How does a small protein cover a patch of aromatic and aliphatic side chains while accommodating the glutamates, asparagine and exposed backbone among them? That is the problem posed by this site on MJ1642, an uncharacterized protein from Methanocaldococcus jannaschii.

Here is the target: MEELGRNVDVSIFRILRFMNLRKYIGIDNEMLMYYFGKELSKNLNFKNFKELSNFYKEYKLGRIEMVSENPIKIRIYDCISCSGLPDVGKPLCHFEAGFLAGYIENVFNKKCYIIETHCWGLGNKFCQFEVRLVDNKKSENCFASSGDCNGYFGKNRTKKL

And here is the starting minibinder, with 74 residues and three helices: MDGYSPEQQEIIKLLIAIKKLLFMKISPAGDPKLIEKFSKEAIDRMKKVESNPNISKEIVDFLKDFFDFVMNLQ

Predicted structure:
């Protein structure tokens, strides 16, 4: 454990094998990162945004801010996933999207939609997410009825401006 | 998890459990109680994958290697 570089090297080797998961097992890595983040934050079960912010600081994930509460907009500076990366024409922070969605769903006891509106991968210098709550009461709309419901990997990923 | 078979969903759940455990183990601030909780979850998920007749032995062995690596991190 004292020689982190050694453990990281072996982990990277294993992670690289799993990065070909779509080819060999048919699993989308972006989806995996989103659900990994979502499950982790649900397990951590933060009571409020201050606890979430303290976790980000303690675990060195970046500096997180609530920039609007209605609509919910959350910004991350120095994001561990994408800070310093070039503009590649798409958002990159799938773990963070999932992590924030899990936090929001726990705190509000409602499903939500999340999109990353700003990212280093889009040419920005910070990451920002917009989150919208869904009414859990009798939501027989497209969220429950089709595989193309408005989840992270549904229509909201291709936000129209 | 739209578009994934039941077998793929079990593999995804195992991979998530392993990644949660890895995240906690590599973090200096990692909580020992969460390490224990996520270890137990990863063990349970690995058993489900090992016992699933629809998942090939080659895939199970691949997943077991990753599972064992993470379980043995100090």
């Amino acid at each position: 454990m004292e020689e982190l570089g050694r453990n990281v090297d072996v982990s990277i080797f294993r992670i690289l094998r799993f990065m070909n998961l779509r080819k060999y097992i048919g699993i989308d890595n972006e989806m995996l990162m989103y659900y990994f983040g979502k499950e982790l934050s649900k397990n951590l079960n933060f009571k409020n945004f201050k606890e979430l912010s303290n976790f980000y600081k303690e675990y060195k994930l970046g500096r997180i801010e609530m920039v609007s509460e209605n609509p919910i907009k959350i910004r991350i500076y120095d994001c561990i996933s994408c800070s310093g990366l070039p503009d590649v024409g798409k958002p990159l922070c799938h773990f963070e999207a999932g992590f924030l969605a899990g936090y929001i769903e726990n705190v509000f006891n409602k499903k939500c939609y999340i999109i990353e509106t700003h990212c280093w991968g889009l040419g920005n210098k910070f990451c920002q997410f917009e989150v919208r709550l869904v009414d859990n009461k009798k939501s027989e709309n497209c969220f429950a009825s089709s595989g193309d419901c408005n989840g992270y990997f549904g229509k909201n990923r291709t936000k129209k401006l | 998890m739209d578009g994934y078979s039941p077998e793929q969903q079990e593999i995804i759940k195992l991979l998530i459990a392993i990644k949660k455990l890895l995240f906690m183990k590599i973090s200096p601030a990692g909580d020992p109680k969460l390490i224990e909780k996520f270890s137990k979850e990863a063990i349970d998920r690995m058993k489900k994958v090992e016992s699933n007749p629809n998942i090939s032995k080659e895939i199970v062995d691949f997943l077991k290697d990753f599972f064992d690596f993470v379980m043995n991190l100090q």

Every structure and every effect on binding we will discuss comes from computation, with nothing measured at the bench. At the outset, the binder's first helix lies across the site, from target Ile25 and Ile27 to Phe55 and Tyr59. Each design makes one or more swaps in the best sequence so far, which we call the template, and is compared with it.

## Design 1: late in helix 1

We begin with K20V, L22Q and F23Y, and predicted binding is greatly reduced. Binder Lys20 forms a salt bridge with target Glu39 and a hydrogen bond with Asn43; valine can make neither. Binder Phe23 nestles among target Phe36, Leu40, Phe55, Tyr59 and Leu61, but in the shifted pose tyrosine keeps only Leu40, perhaps because its hydroxyl is costly to bury. Binder Gln22 hardly meets the target. No swap can be blamed alone.

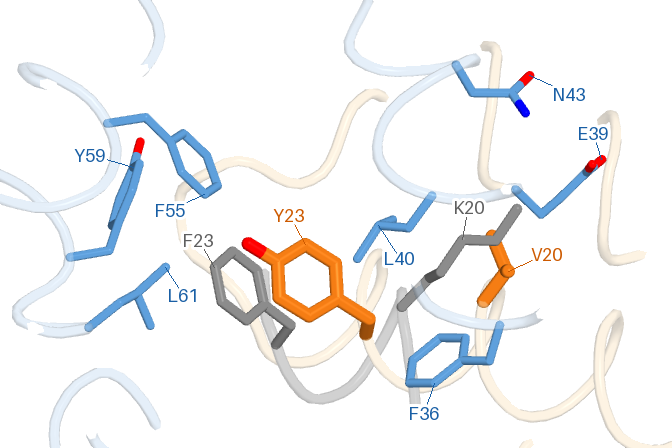
F23Y and K20V near target Phe36, Glu39, Asn43 and Tyr59, with old side chains gray, new ones orange and target residues blue. Only one of the repeated predictions is pictured each time, with dashes for its possible hydrogen bonds; some don't hold up in repeat predictions, and the text doesn't count them.

## Design 2: helix 1 and the following loop

I12V, F23M, K25L and S27Y together come out behind in the prediction. The binder shifts, its shorter Val12 loses target Met31, and its Met23 loses the aromatic partners of phenylalanine. Binder position 25 has no lasting contact either way. Binder Tyr27 gains target Val8 and a hydrogen bond to the Tyr59 backbone, apparently too little compensation.

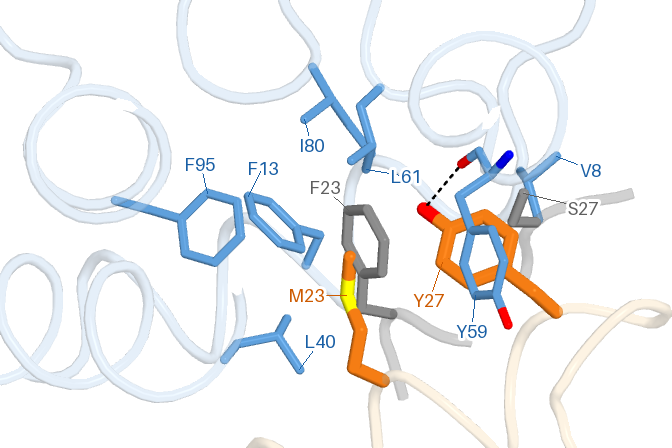
F23M and S27Y near target Val8, Leu40, Tyr59 and Leu61.

## Design 3: amine to amide

With K20Q alone, predicted binding is essentially unchanged, so we keep the template. Glutamine gives up the salt bridge but still lies against target Phe36, Glu39 and Leu40 and hydrogen-bonds to Asn43. This suggests that reach and a polar tip matter more here than charge.

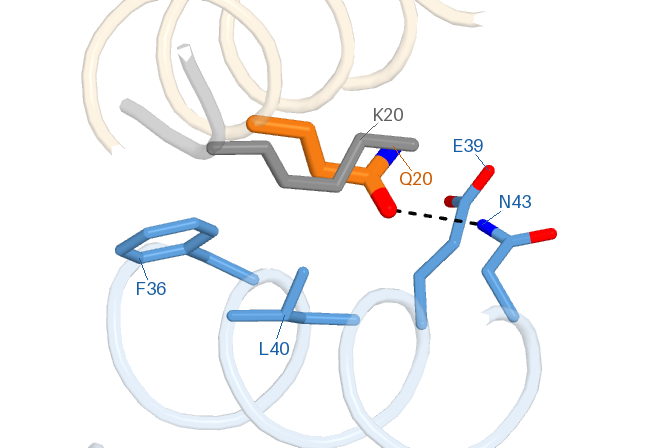
K20Q beside target Phe36, Glu39, Leu40 and Asn43.

## Design 4: across the three helices

Combine I16Y, A29N, K37L and F69H, and the design falls far behind in the prediction. In the template, Ile16 fits against target Tyr35, Phe36 and Glu39, and binder Ala29 against target Glu58 and Tyr59; the other swapped residues are peripheral. Larger side chains might crowd those close fits, but the new complex is too uncertain for contacts to tell us.

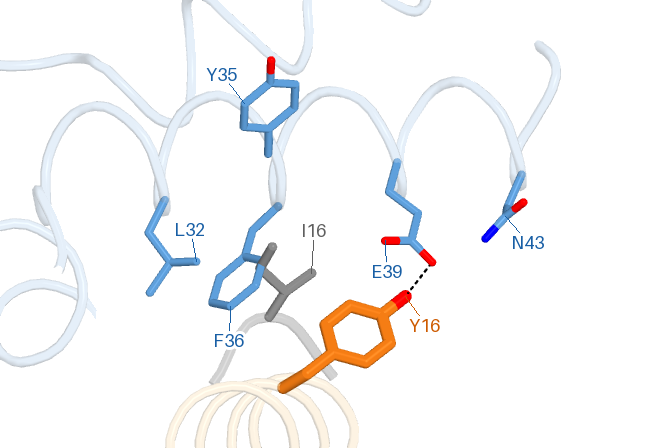
I16Y with target Leu32, Tyr35, Phe36 and Glu39.

## Design 5: a loop serine

S27I leaves predicted binding about where it was and is not kept. Either side chain touches target Tyr59. As the pose shifts, binder Leu15 gains target Met19 and Leu21, while binder Phe23 loses target Tyr59 and Leu61. These changes may cancel.

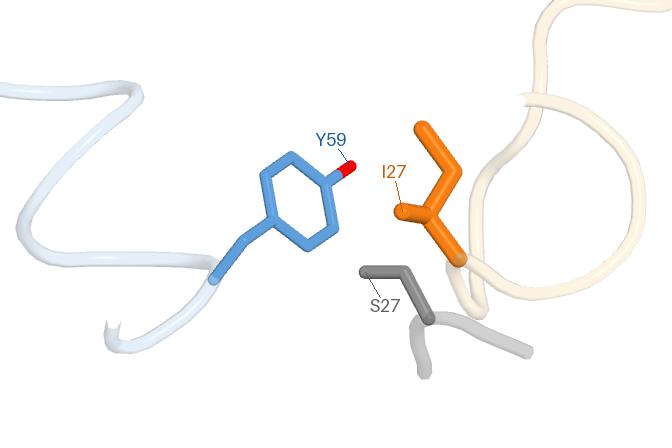
S27I beside target Tyr59.

## Design 6: neighboring lysines and helix 3

Predicted binding drops sharply with K19Q, K20A and F67H. The binder moves, its Gln19 loses target Leu32, and its Ala20 retains only target Phe36. Binder position 67 stays off the interface. As in the first design, shortening binder residue 20 is a plausible cause, though again it is not isolated.

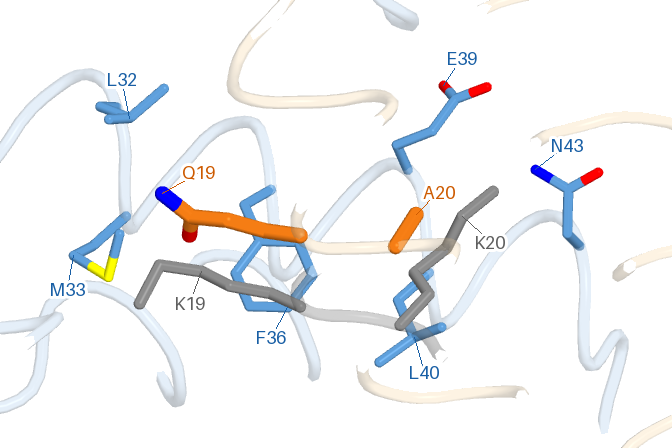
K20A and K19Q near target Leu32, Phe36, Glu39 and Asn43.

## Design 7: reversing charges

M1I, D2K and E41K also greatly reduce predicted binding. Binder Glu41 sits near target Glu39, so we might expect lysine to relieve a repulsion, while the binder's first two residues have little contact to lose. Yet the new design cannot be placed reliably, and the contacts leave the result unexplained.

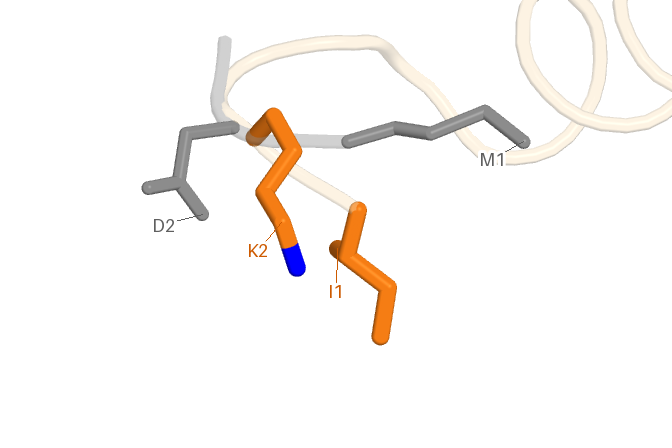
D2K and M1I, with the old binder laid onto the new pose and no target residue near enough to draw.

## Design 8: nonpolar for nonpolar

I12M, I16V and L34F come out far ahead in the prediction, giving us a new template. Binder Met12 keeps target Ile27 and trades Met31 for Tyr35, while binder Val16 keeps the same partners as isoleucine. On the binder's second helix, Phe34 rests against target Leu44, which leucine only grazed. The pose shifts, and binder Met24 reaches that residue too. A closer hydrophobic fit seems likely, but the credit belongs to the set.

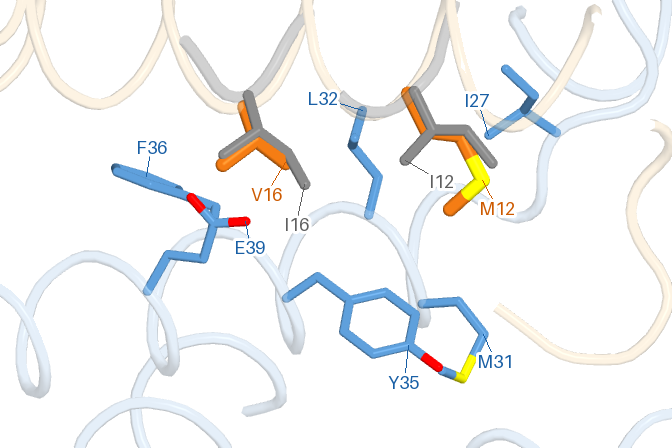
I16V and I12M near target Ile27, Met31, Tyr35 and Phe36.

## Design 9: a hydroxyl on helix 3

With F69Y, predicted binding is slightly improved, and the swap joins the template. Phenylalanine has no persistent partner here, whereas tyrosine meets target Ser11. A longer, polar-tipped ring plausibly suits that small hydroxyl-bearing neighbor.

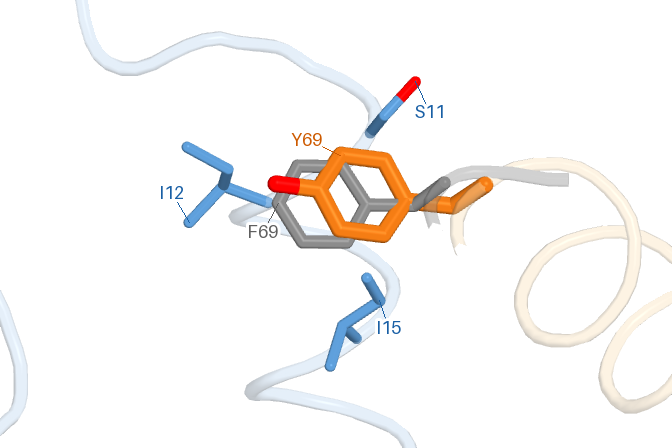
F69Y beside target Ser11, Ile12 and Ile15.

## Design 10: helix 1, loop and helix 3

K19L, K20Q, S27N and F62M edge ahead in the prediction, and all are carried forward. Binder Leu19 covers target Leu32 and Phe36 as lysine did, without bringing a charge to that oily surface. Binder Gln20 preserves the hydrogen bond to target Asn43, and binder Asn27 adds one to the backbone of target Tyr59. At binder position 62, contact moves from target Phe18 to Leu21. K20Q was neutral on the earlier template, so the small gain may lie among the others.

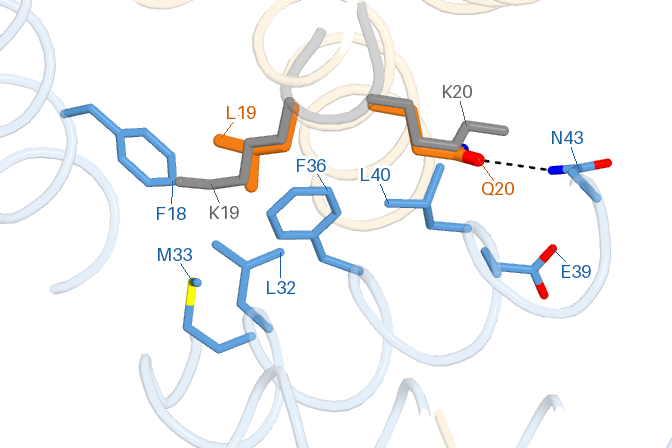
K20Q and K19L near target Leu32, Phe36, Glu39 and Asn43.

## Design 11: methionine to arginine

M12R reduces predicted binding. Arginine still lies along target Tyr35 but loses Ile27, and neighboring binder Ile11 loses target Ile25. This single swap suggests that a charged group is a poor match for these isoleucines.

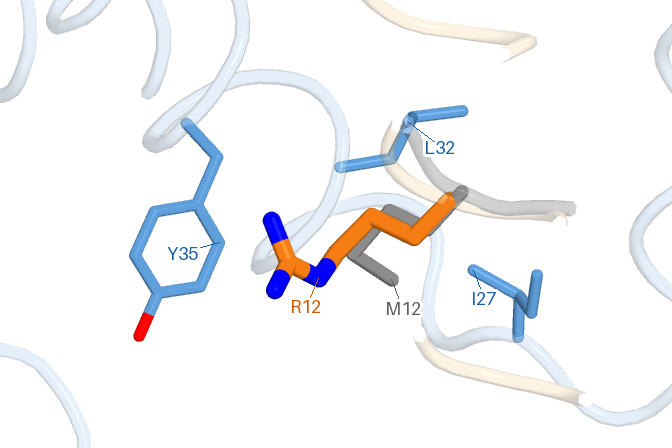
M12R with target Ile27, Leu32 and Tyr35.

## Design 12: isoleucine to glutamine

I59Q finishes roughly level in the prediction, and the template stands. The side chain exchanges nonpolar contact with target Ile25 for a hydrogen bond to the backbone of target Tyr24. With contacts also changing elsewhere, it looks like an even trade.

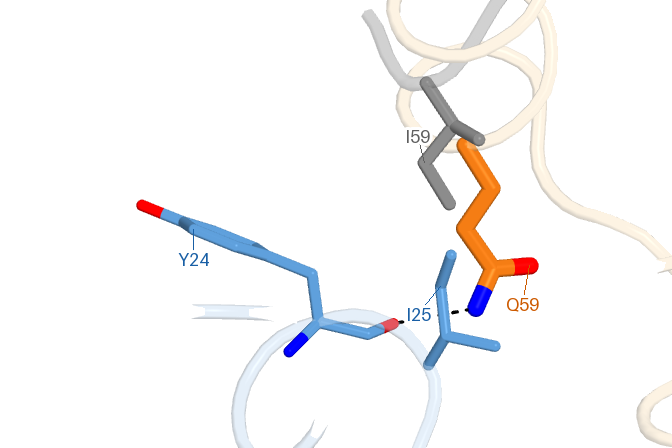
I59Q beside target Tyr24 and Ile25.

## Design 13: two aspartates and helix 3

D2K, D31N, I59L and L63Y probably come out behind in the prediction. Binder Asn31 and Leu59 keep their predecessors' contacts, and binder Lys2 reaches target Glu140 and Cys149. Binder Tyr63 meets target Phe18 and Ile25, but both it and binder Met62 leave target Leu21. Uncovering that leucine may outweigh the gains.

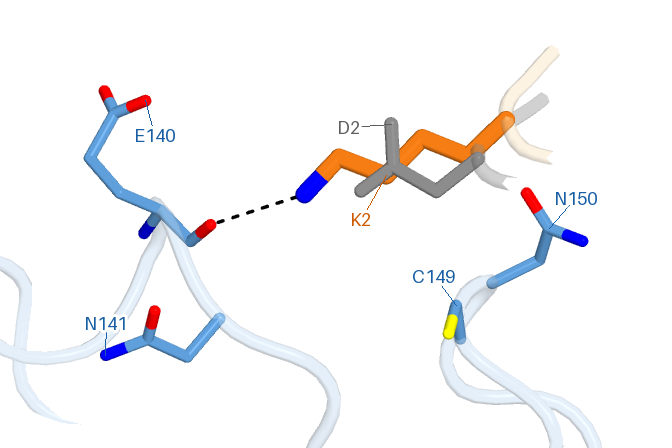
D2K near target Glu140, Asn141, Cys149 and Asn150.

## Design 14: a glutamine and two rings

After Q8L, F34N and F38L, predicted binding is much reduced. Leucine cannot reproduce the hydrogen bond from binder Gln8 to the backbone of target Ile25, and the binder's second helix loses the rings that cover target Leu40, Asn43 and Leu44. Any of these could matter, but we have no trustworthy new pose to inspect.

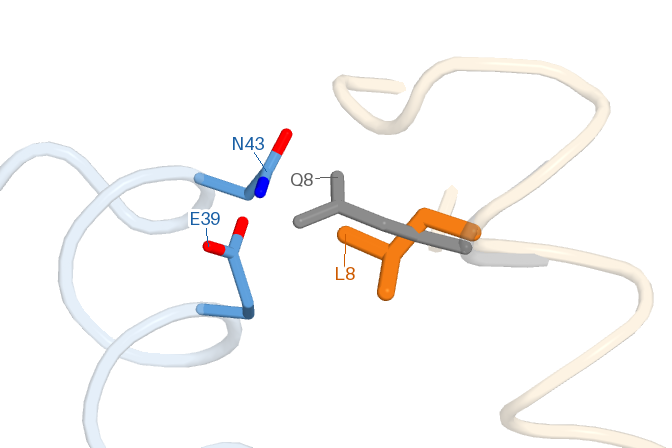
Q8L with target Glu39 and Asn43, the old binder laid onto the new pose.

## Design 15: moving charges around

Y4K, K37Q and D65V make little difference to predicted binding and are set aside. Binder Tyr4 hydrogen-bonds to the target backbone at Asp28; lysine bonds at Gly26 instead and touches target Met31 and Phe143. Binder Gln37 loosens the contact with target Asn43, and binder Val65 only brushes target Arg17. The binder's N-terminal loop seems able to settle in more than one way.

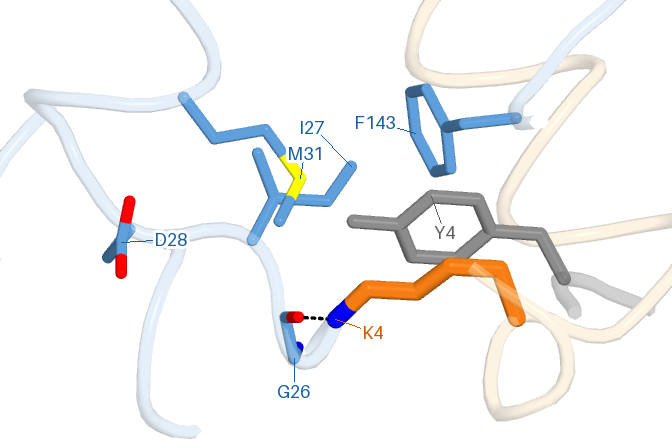
Y4K near target Gly26, Asp28, Met31 and Phe143.

## Design 16: N terminus and helix 3

D2Q, Y4H and D65W put the design behind in the prediction. Binder His4 keeps the bond to the target Asp28 backbone, binder Gln2 makes only glancing contacts, and binder Trp65 leans on target Arg14. Meanwhile, binder Ile59, Met62 and Leu63 lose their hold on the target's Ile25 and Leu21 patch, which may explain the decline.

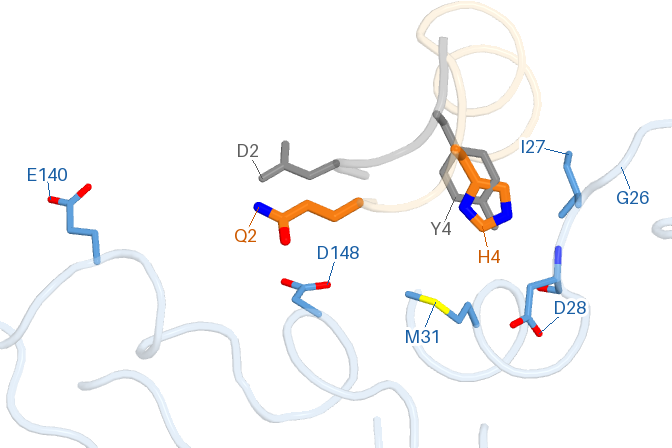
Y4H and D2Q near target Ile27, Asp28, Met31 and Asp148.

## What the predictions favor

The best overall is design 10, far ahead of the start in predicted binding and with a confidently modelled interface. It carries I12M, I16V, K19L, K20Q, S27N, L34F, F62M and F69Y.

Its sequence is: MDGYSPEQQEIMKLLVAILQLLFMKINPAGDPKFIEKFSKEAIDRMKKVESNPNISKEIVDMLKDFFDYVMNLQ

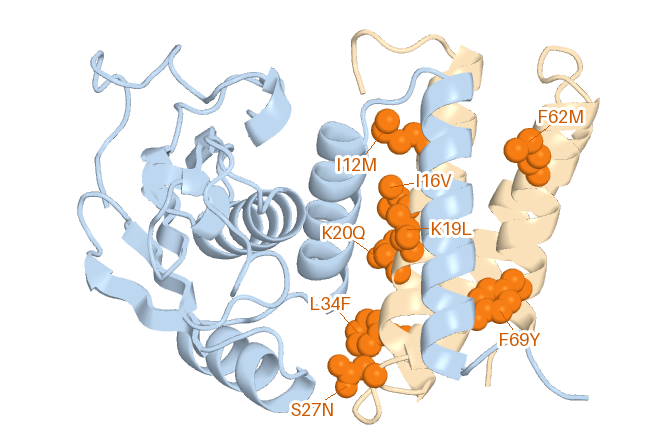
The whole final complex, with the target pale blue, the binder pale orange and side chains that differ from the start as orange spheres.

The predictions favor a largely hydrophobic face on the binder's first helix. Its Ile11, Met12, Leu15, Val16 and Leu19 cover target Phe18, Ile25, Ile27, Leu32, Tyr35 and Phe36, while its Phe23 fills the cluster around target Phe55 and Tyr59. Binder Phe34 and Phe38 extend the cover to target Leu44 and Leu40, and binder Met62 and Leu63 to target Leu21. The largest predicted gain comes from binder Met12, Val16 and Phe34 together.

Around that face, the favored polar groups have definite partners: binder Gln8 and Asn27 bond to the target backbone, binder Tyr69 to target Ser11, and a long side chain at binder position 20, lysine or glutamine, to target Asn43. Binder positions 27 and 59 tolerate both polar and nonpolar residues.

The clearest thing to avoid in the binder is arginine at position 12. With less certainty, because the swaps come in groups, the predictions also discourage shortening residue 20, replacing Phe23, removing Gln8 along with the rings of helix 2, and gaining contacts at the edge while uncovering target Leu21.